# Fitting a nanobody to a DUF3310 domain protein

How do you cover a greasy patch without offending the polar groups around it? That was the problem on this target, a DUF3310 domain-containing protein from Hyphomicrobiales. Its helices offered aromatic and aliphatic side chains, bordered by charges of both signs and a glycine-rich turn.

Target sequence: MTHRHIDPKGWTLAKIDDVIGYGGLPAWLELRDAVRSDPNLLPKIRRIASHGTKHGEDIDAYRFWLNIADHLEGEHKAKAAPVGE

Starting nanobody: EVQLVESGGGLVQAGGSLRLSCAASGRASRLPYVGWFRQAPGKERTFVARINLVLDSTYYADSVKGRFTISRDNAKNTVYLQMNSLKPEDTAIYYCAAGVGADSEESFPYWGQGTQVTVSS

Structure prediction before any mutation:
């Protein structure tokens, strides 16, 4: 049984790597929005970006996404903080 | 090939406003940082403002804070610099630039040809 349009292979490591390494700004914005909706993507992004800074051709793009991942993780931690603490 | 094109420059009296546009195409349109720089006659080019297009965060030189606003329209691959309360010392050629790093002019591999802004007293 399928729910709404959900691809069970959605944001794979390979897709994230393609987006960061070869994607344009619109694809980067889609990845940002996906992380904001699903913080469980953050470990995948960090894994891909860390590998890309060591082995990739476009090291600056992967370094950028490490910084973006840090920022987005901070956003989610702030939202997850208990109310009234 | 030209991948960043500035427009919107012109002559304006002190206290007036102008909005500059920076239209990006090709590889420049894929980059997450867009910045504005300016060069007055006989002076070094200096930083004005930049935007991180992924986070929407902005950063301004002290000399323009509160008067200039950088913004974007991703549907048109265009970044704007709204310049209010203009002063004669704002007279310069304004350049947009695009890159992945944000630390210096060396971090911006793509530059437009510039647009003249002249503020008369």
């Amino acid at each position: 049984m399928t729910h709404r349009h959900i691809d069970p292979k959605g944001w794979t490591l390979a897709k994230i790597d393609d987006v960061i390494g070869y994607g344009g700004l619109p694809a980067w914005l889609e990845l940002r929005d996906a992380v904001r909706s699903d913080p469980n993507l953050l470990p995948k992004i960090r894994r891909i970006a860390s590998h890309g800074t060591k082995h990739g051709e476009d090291i600056d793009a992967y370094r950028f996404w490490l910084n973006i991942a840090d920022h987005l993780e901070g956003e989610h931690k702030a939202k997850a903080a208990p109310v009234g603490e | 090939e030209v991948q960043l094109v500035e427009s919107g420059g012109g002559l304006v009296q002190a206290g007036g406003s102008l909005r500059l546009s920076c239209a990006a195409s090709g590889r420049a349109s894929r980059l997450p940082y867009v910045g504005w720089f300016r060069q007055a006659p006989g002076k070094e080019r200096t930083f004005v403002a930049r935007i991180n297009l992924v986070l929407d965060s902005t950063y301004y030189a002290d000399s323009v804070k509160g008067r200039f606003t950088i913004s974007r329209d991703n549907a048109k691959n265009t970044v704007y610099l709204q310049m209010n309360s203009l002063k004669p010392e704002d007279t310069a050629i304004y350049y947009c630039a695009a890159g992945v790093g944000a630390d210096s002019e060396e971090s911006f591999p793509y530059w437009g040809q510039g647009t003249q802004v002249t503020v008369s007293s």

Residues are numbered sequentially along each chain, not by an antibody scheme. Nobody measured binding here; every structure and outcome came from prediction. Each trial was made on, and compared with, the best design so far, called the template.

## Trial 1: L53N/L55Y

I'd call L53N/L55Y a heavy loser for predicted binding. In the binder's CDR2, Leu53 had rested against target Leu25, and Leu55 against target Ile68, His71 and Leu72. The variant had no reliable pose. A polar amide and a bulky phenol may have suited these greasy contacts poorly, but their effects could not be separated.

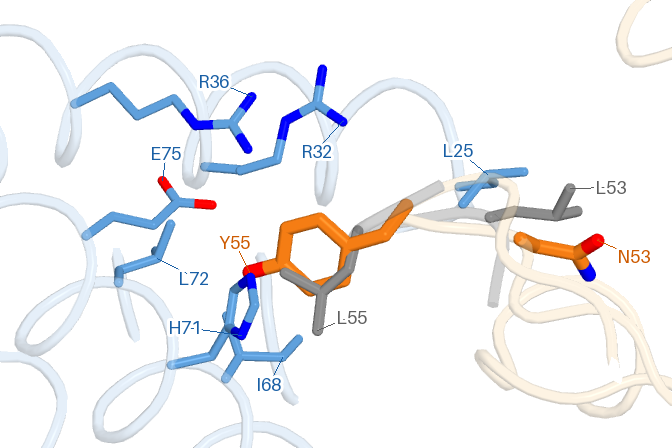
L53N/L55Y near target Leu25, Ile68, His71 and Leu72, with old side chains gray, new ones orange and target residues blue. In every panel, a dashed line is a polar contact in that particular model; the text goes by what most predictions agree on, which may be fewer bonds.

## Trial 2: R30S/L31I

R30S/L31I in CDR1 was expected to lower affinity. Binder Arg30 had hydrogen-bonded to the backbone of target Gly23 and lain against Gly24, whereas serine only grazed the area. Binder Leu31 had brushed target Leu25, and isoleucine made no lasting contact. I suspect the lost hydrogen bond, though neither edit was tried alone.

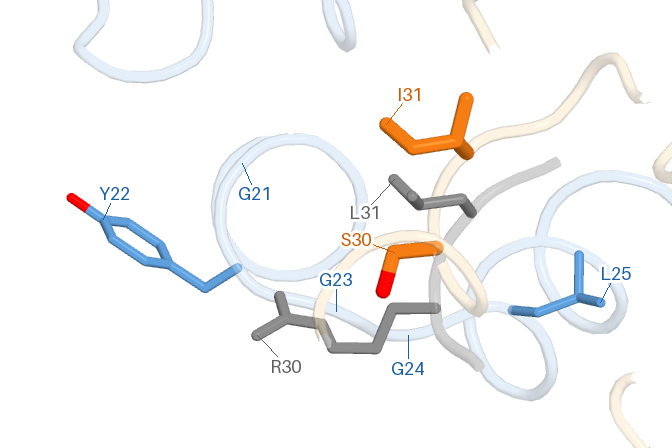
R30S/L31I beside target residues Gly21 through Leu25.

## Trial 3: L55P

L55P was flagged for a large drop in predicted affinity. The binder leucine's contacts with target Ile68, His71 and Leu72 gave way to an uncertain pose. Proline is shorter and restricts the backbone, so it could have both uncovered that patch and distorted CDR2.

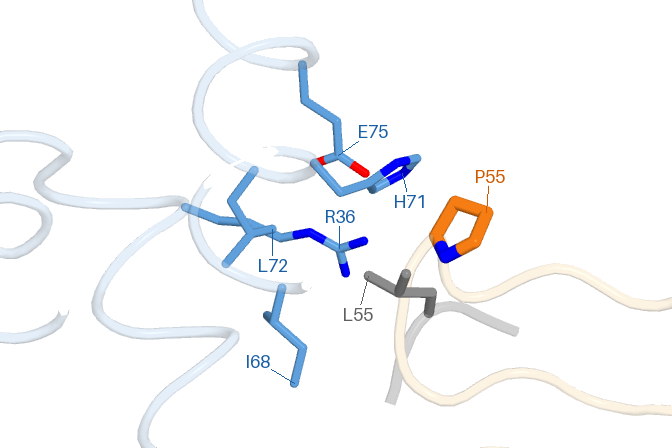
L55P near target Ile68, His71 and Leu72.

## Trial 4: P32Y/V54Y

Under P32Y/V54Y, the modelled interaction was strongly disfavoured. Binder Pro32 had sat against target Trp28 and Phe64. Binder Val54 had touched target Arg32, Phe64 and Ile68, with its backbone hydrogen-bonded to that arginine. No dependable pose emerged, perhaps because tyrosine was too large for one or both spaces.

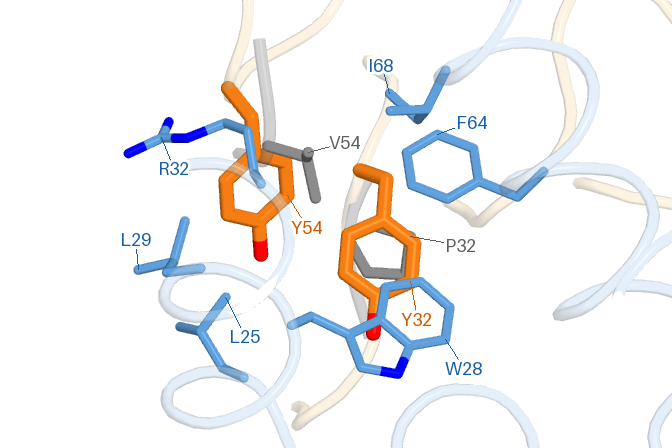
P32Y/V54Y among target Trp28, Arg32, Phe64 and Ile68.

## Trial 5: N52M/L55Q

With N52M/L55Q, predicted binding was much poorer. Binder Asn52 had leaned on target Phe64, and the variant could not be placed with confidence. Glutamine offered a polar amide where binder Leu55 had met target Ile68 and Leu72, a plausible mismatch, though the methionine may also have contributed.

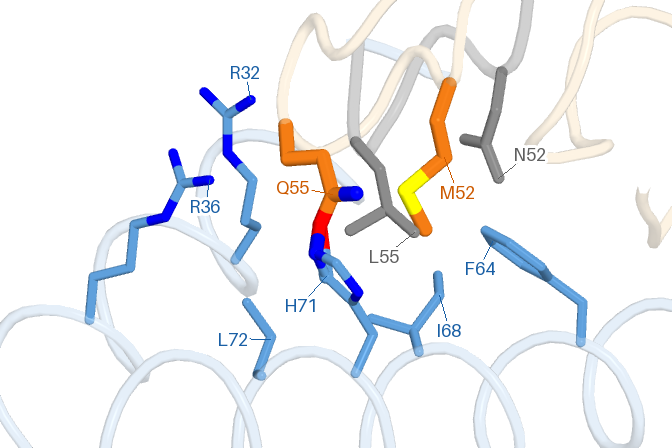
N52M/L55Q near target Phe64, Ile68, His71 and Leu72.

## Trial 6: D56G

So, D56G versus the template: the variant was predicted to bind more weakly. Binder Asp56 in CDR2 had only skimmed target Arg32, and glycine made no persistent contact. Even a loosely placed carboxylate can attract an arginine, and glycine may also have made the loop floppier.

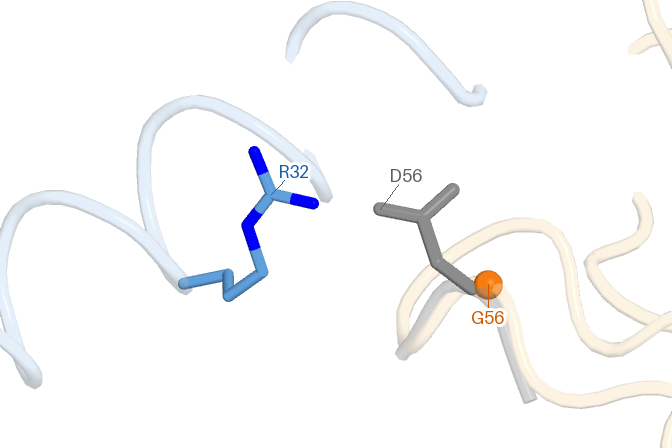
D56G beside target Arg32.

## Trial 7: V100I

I'd call V100I a winner for predicted binding. In the binder's CDR3, valine had contacted only target Asp60, while isoleucine also reached Ala61 and Phe64. One extra carbon apparently filled space at the edge of the aromatic patch while keeping the branched shape. This became the template.

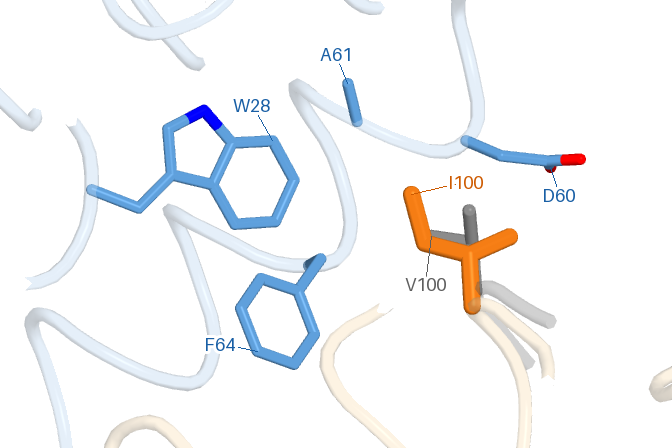
V100I against target Trp28, Asp60, Ala61 and Phe64.

## Trial 8: S29D

S29D in CDR1 was expected to raise affinity. Binder Ser29 had hardly met target Leu25. Aspartate settled against target Gly24 and hydrogen-bonded to the Leu25 backbone through both its main chain and its side chain.

Next door, binder Arg30 gained hydrogen bonds to the backbones of target Ile20 and Gly21, plus a salt bridge to Asp58. My reading is that aspartate seated the loop and let the arginine reach further. S29D was carried forward.

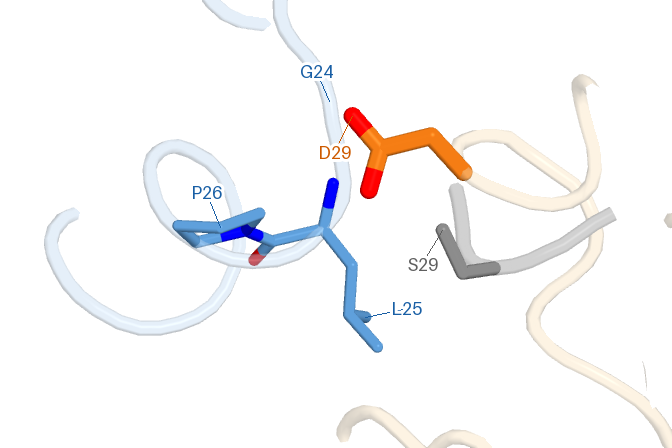
S29D beside target Gly24, Leu25 and Pro26.

## Trial 9: D29L

D29L sent predicted affinity down. Leucine merely grazed target Leu25, giving up the aspartate's hydrogen bonds and its contact with Gly24, and binder Val54 lost a contact with target Trp28. A hydrocarbon side chain cannot accept a hydrogen bond, which probably mattered beside exposed backbone.

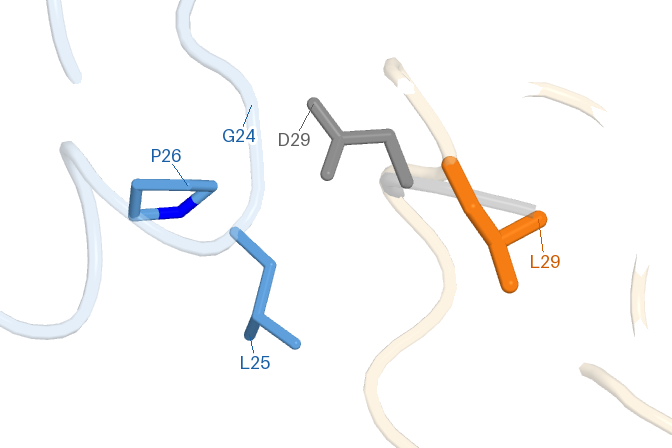
D29L beside target Gly24, Leu25 and Pro26.

## Trial 10: R30Y/N52E

Under R30Y/N52E, binding was heavily disfavoured in the prediction. Tyrosine lay against target Gly24 but reproduced neither binder Arg30's backbone hydrogen bonds nor its salt bridge to target Asp58. Binder Asp29 also lost its Gly24 contact and side-chain hydrogen bond. Glu52 still touched target Phe64, as the binder's asparagine had. The unravelled CDR1 network was the visible damage, but a charge against that ring could also have been costly.

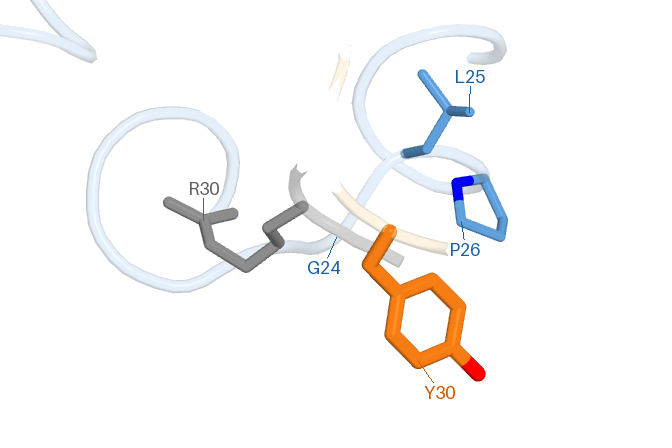
R30Y near target Gly24, Leu25 and Pro26, with the old binder laid onto the new pose.

## Trial 11: S57T

With S57T, binding looked likely to be comparable. Binder Ser57 in CDR2 had no regular partner, and threonine just brushed target His71. The added methyl seemingly buried too little to matter, and the template was unchanged.

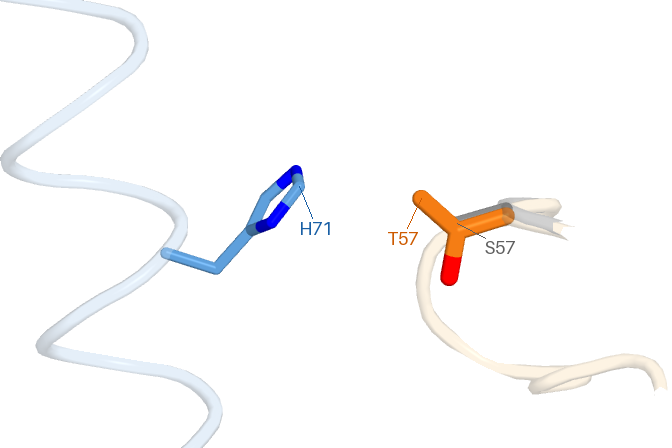
S57T near target His71.

## Trial 12: S57T/G101R

So, S57T/G101R versus the template: the variant was predicted to bind more tightly. Binder Thr57 again only brushed target His71. In CDR3, Gly101 had made no stable contact, whereas arginine lay against target Asp60 and formed a salt bridge with it, despite the like charge of target Arg63 nearby. Since S57T alone had been neutral, the arginine probably supplied the gain. Both edits entered the template.

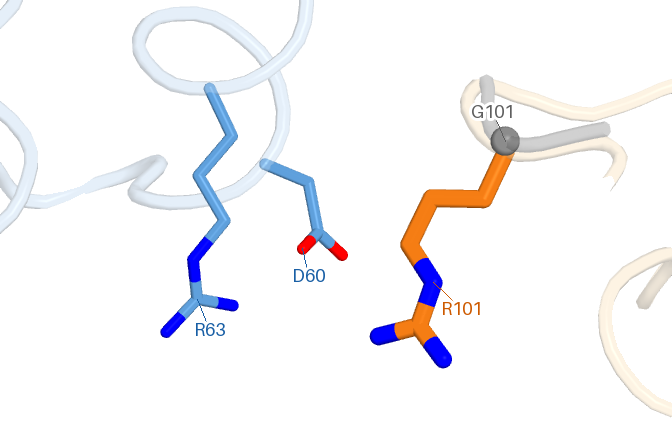
G101R near target Asp60 and Arg63.

## Trial 13: E105V

I'd call E105V neutral for predicted binding. Neither glutamate nor valine at this CDR3 position kept in touch with the target, which may explain the indifference. Elsewhere, binder Val54 picked up target Trp65 without evident benefit. The edit was not kept.

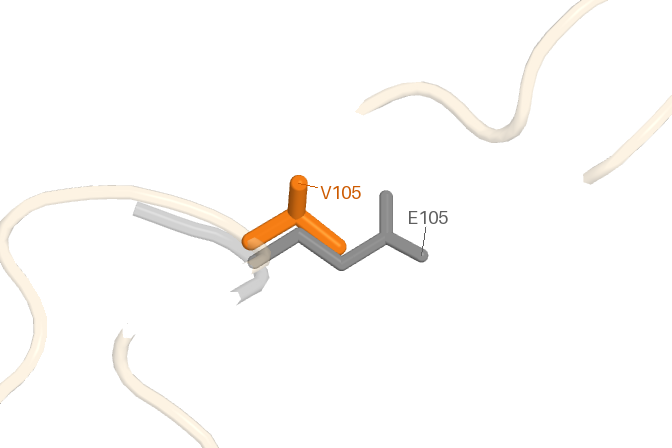
E105V, with no target residue close enough to be drawn.

## Trial 14: L53Y

L53Y in the binder was expected to reduce affinity. Tyrosine rested on target Leu25 just as leucine had, so the contacts did not explain the loss.

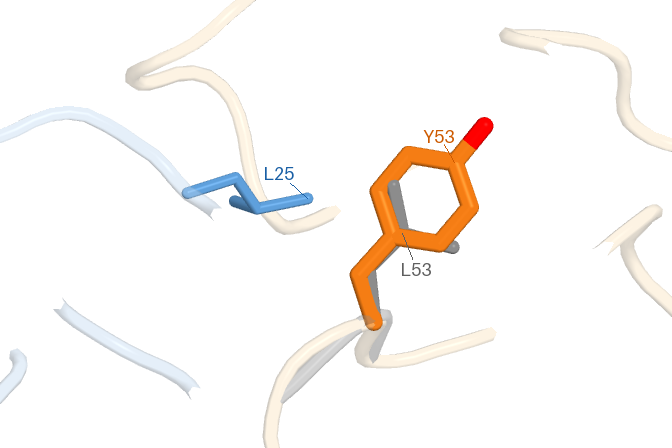
L53Y against target Leu25.

## Trial 15: D56E

D56E left predicted affinity about flat. By now binder Asp56 formed a salt bridge with target Arg32. The longer glutamate only skimmed that arginine, while binder Val54 gained contact with target Trp65. Set beside D56G, this suggested that a nearby negative charge mattered more than exact pairing. Aspartate stayed.

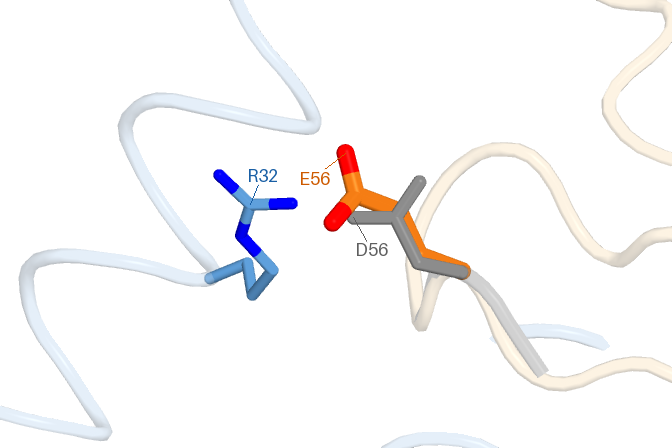
D56E beside target Arg32.

## Trial 16: P32F/L55Y

Under P32F/L55Y, the computed interaction was sharply disfavoured. No trustworthy pose remained to replace binder Pro32's contacts with target Trp28 and Phe64, or binder Leu55's with Ile68, His71 and Leu72. Crowding by the rings was plausible, but neither edit was ever tested alone.

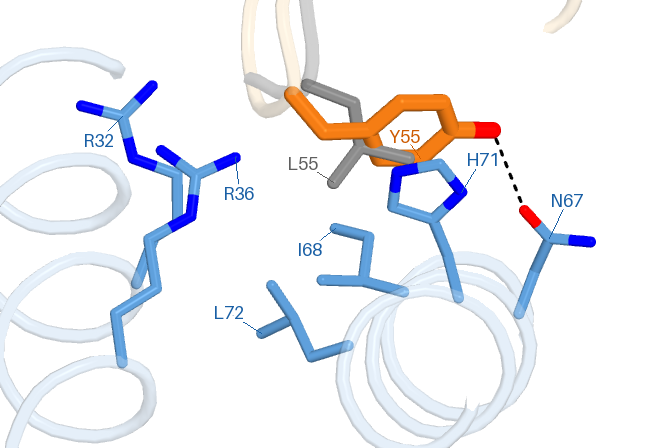
L55Y near target Asn67, Ile68, His71 and Leu72.

## Trial 17: L53Y/V54I

With L53Y/V54I, binding was predicted to be poorer. Binder Tyr53 again met target Leu25. Binder Ile54 kept valine's contacts with target Trp28, Arg32, Phe64 and Ile68, including the backbone hydrogen bond, and added Leu29. L53Y had already lost alone, so the extra contact did not rescue it, and the value of V54I by itself stayed unknown.

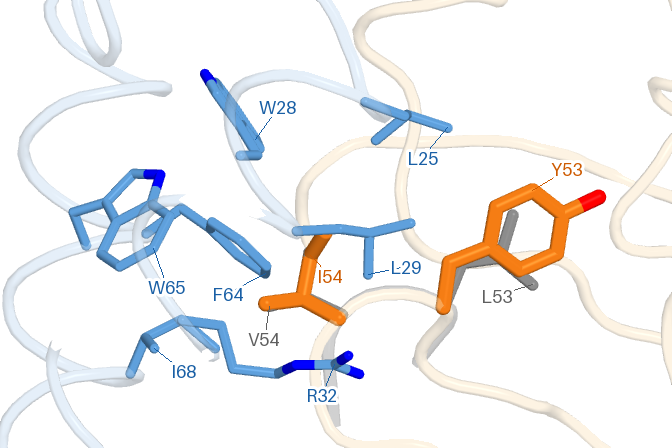
L53Y/V54I among target Leu25, Trp28, Leu29, Arg32, Phe64 and Ile68.

## The final design

The best design was the template from trial 12, carrying S29D/S57T/V100I/G101R. It was predicted to bind far better than the start, with a confidently modelled interface.

Final nanobody: EVQLVESGGGLVQAGGSLRLSCAASGRADRLPYVGWFRQAPGKERTFVARINLVLDTTYYADSVKGRFTISRDNAKNTVYLQMNSLKPEDTAIYYCAAGIRADSEESFPYWGQGTQVTVSS

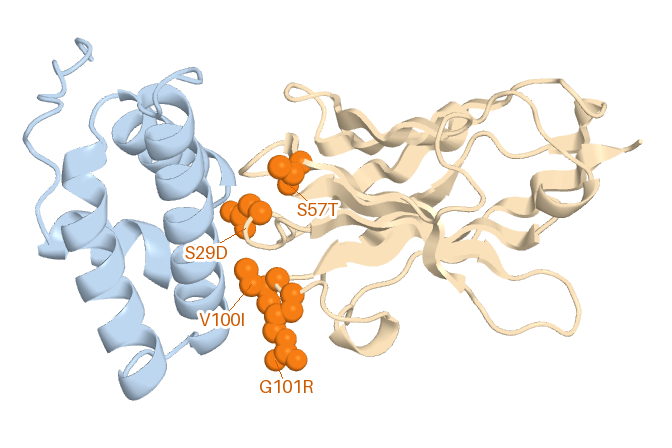
The final complex, with the target pale blue, the binder pale orange and side chains that differ from the start as orange spheres.

## What this target wants

At the centre, the predictions favoured compact nonpolar side chains: binder Pro32, Val54 and Ile100 around target Trp28 and Phe64, binder Leu53 on target Leu25, and binder Leu55 on target Ile68, His71 and Leu72. Binder Tyr33 and Asn52 also helped cover Phe64.

At the rim, they favoured matched polar partners. Binder Asp29 and Arg30 engaged the backbone from target Ile20 to Leu25, with the arginine also reaching target Asp58. Binder position 56 suited an acid near target Arg32, and position 101 an arginine facing target Asp60. Binder positions 57 and 105 tolerated the substitutions tried.

The predictions argued against leucine at binder position 29, tyrosine at 53, proline at 55 and glycine at 56. Every variant that replaced binder Arg30 or Leu55, or put an aromatic ring at 32 or 54, also fared worse, although most of that evidence came from paired edits.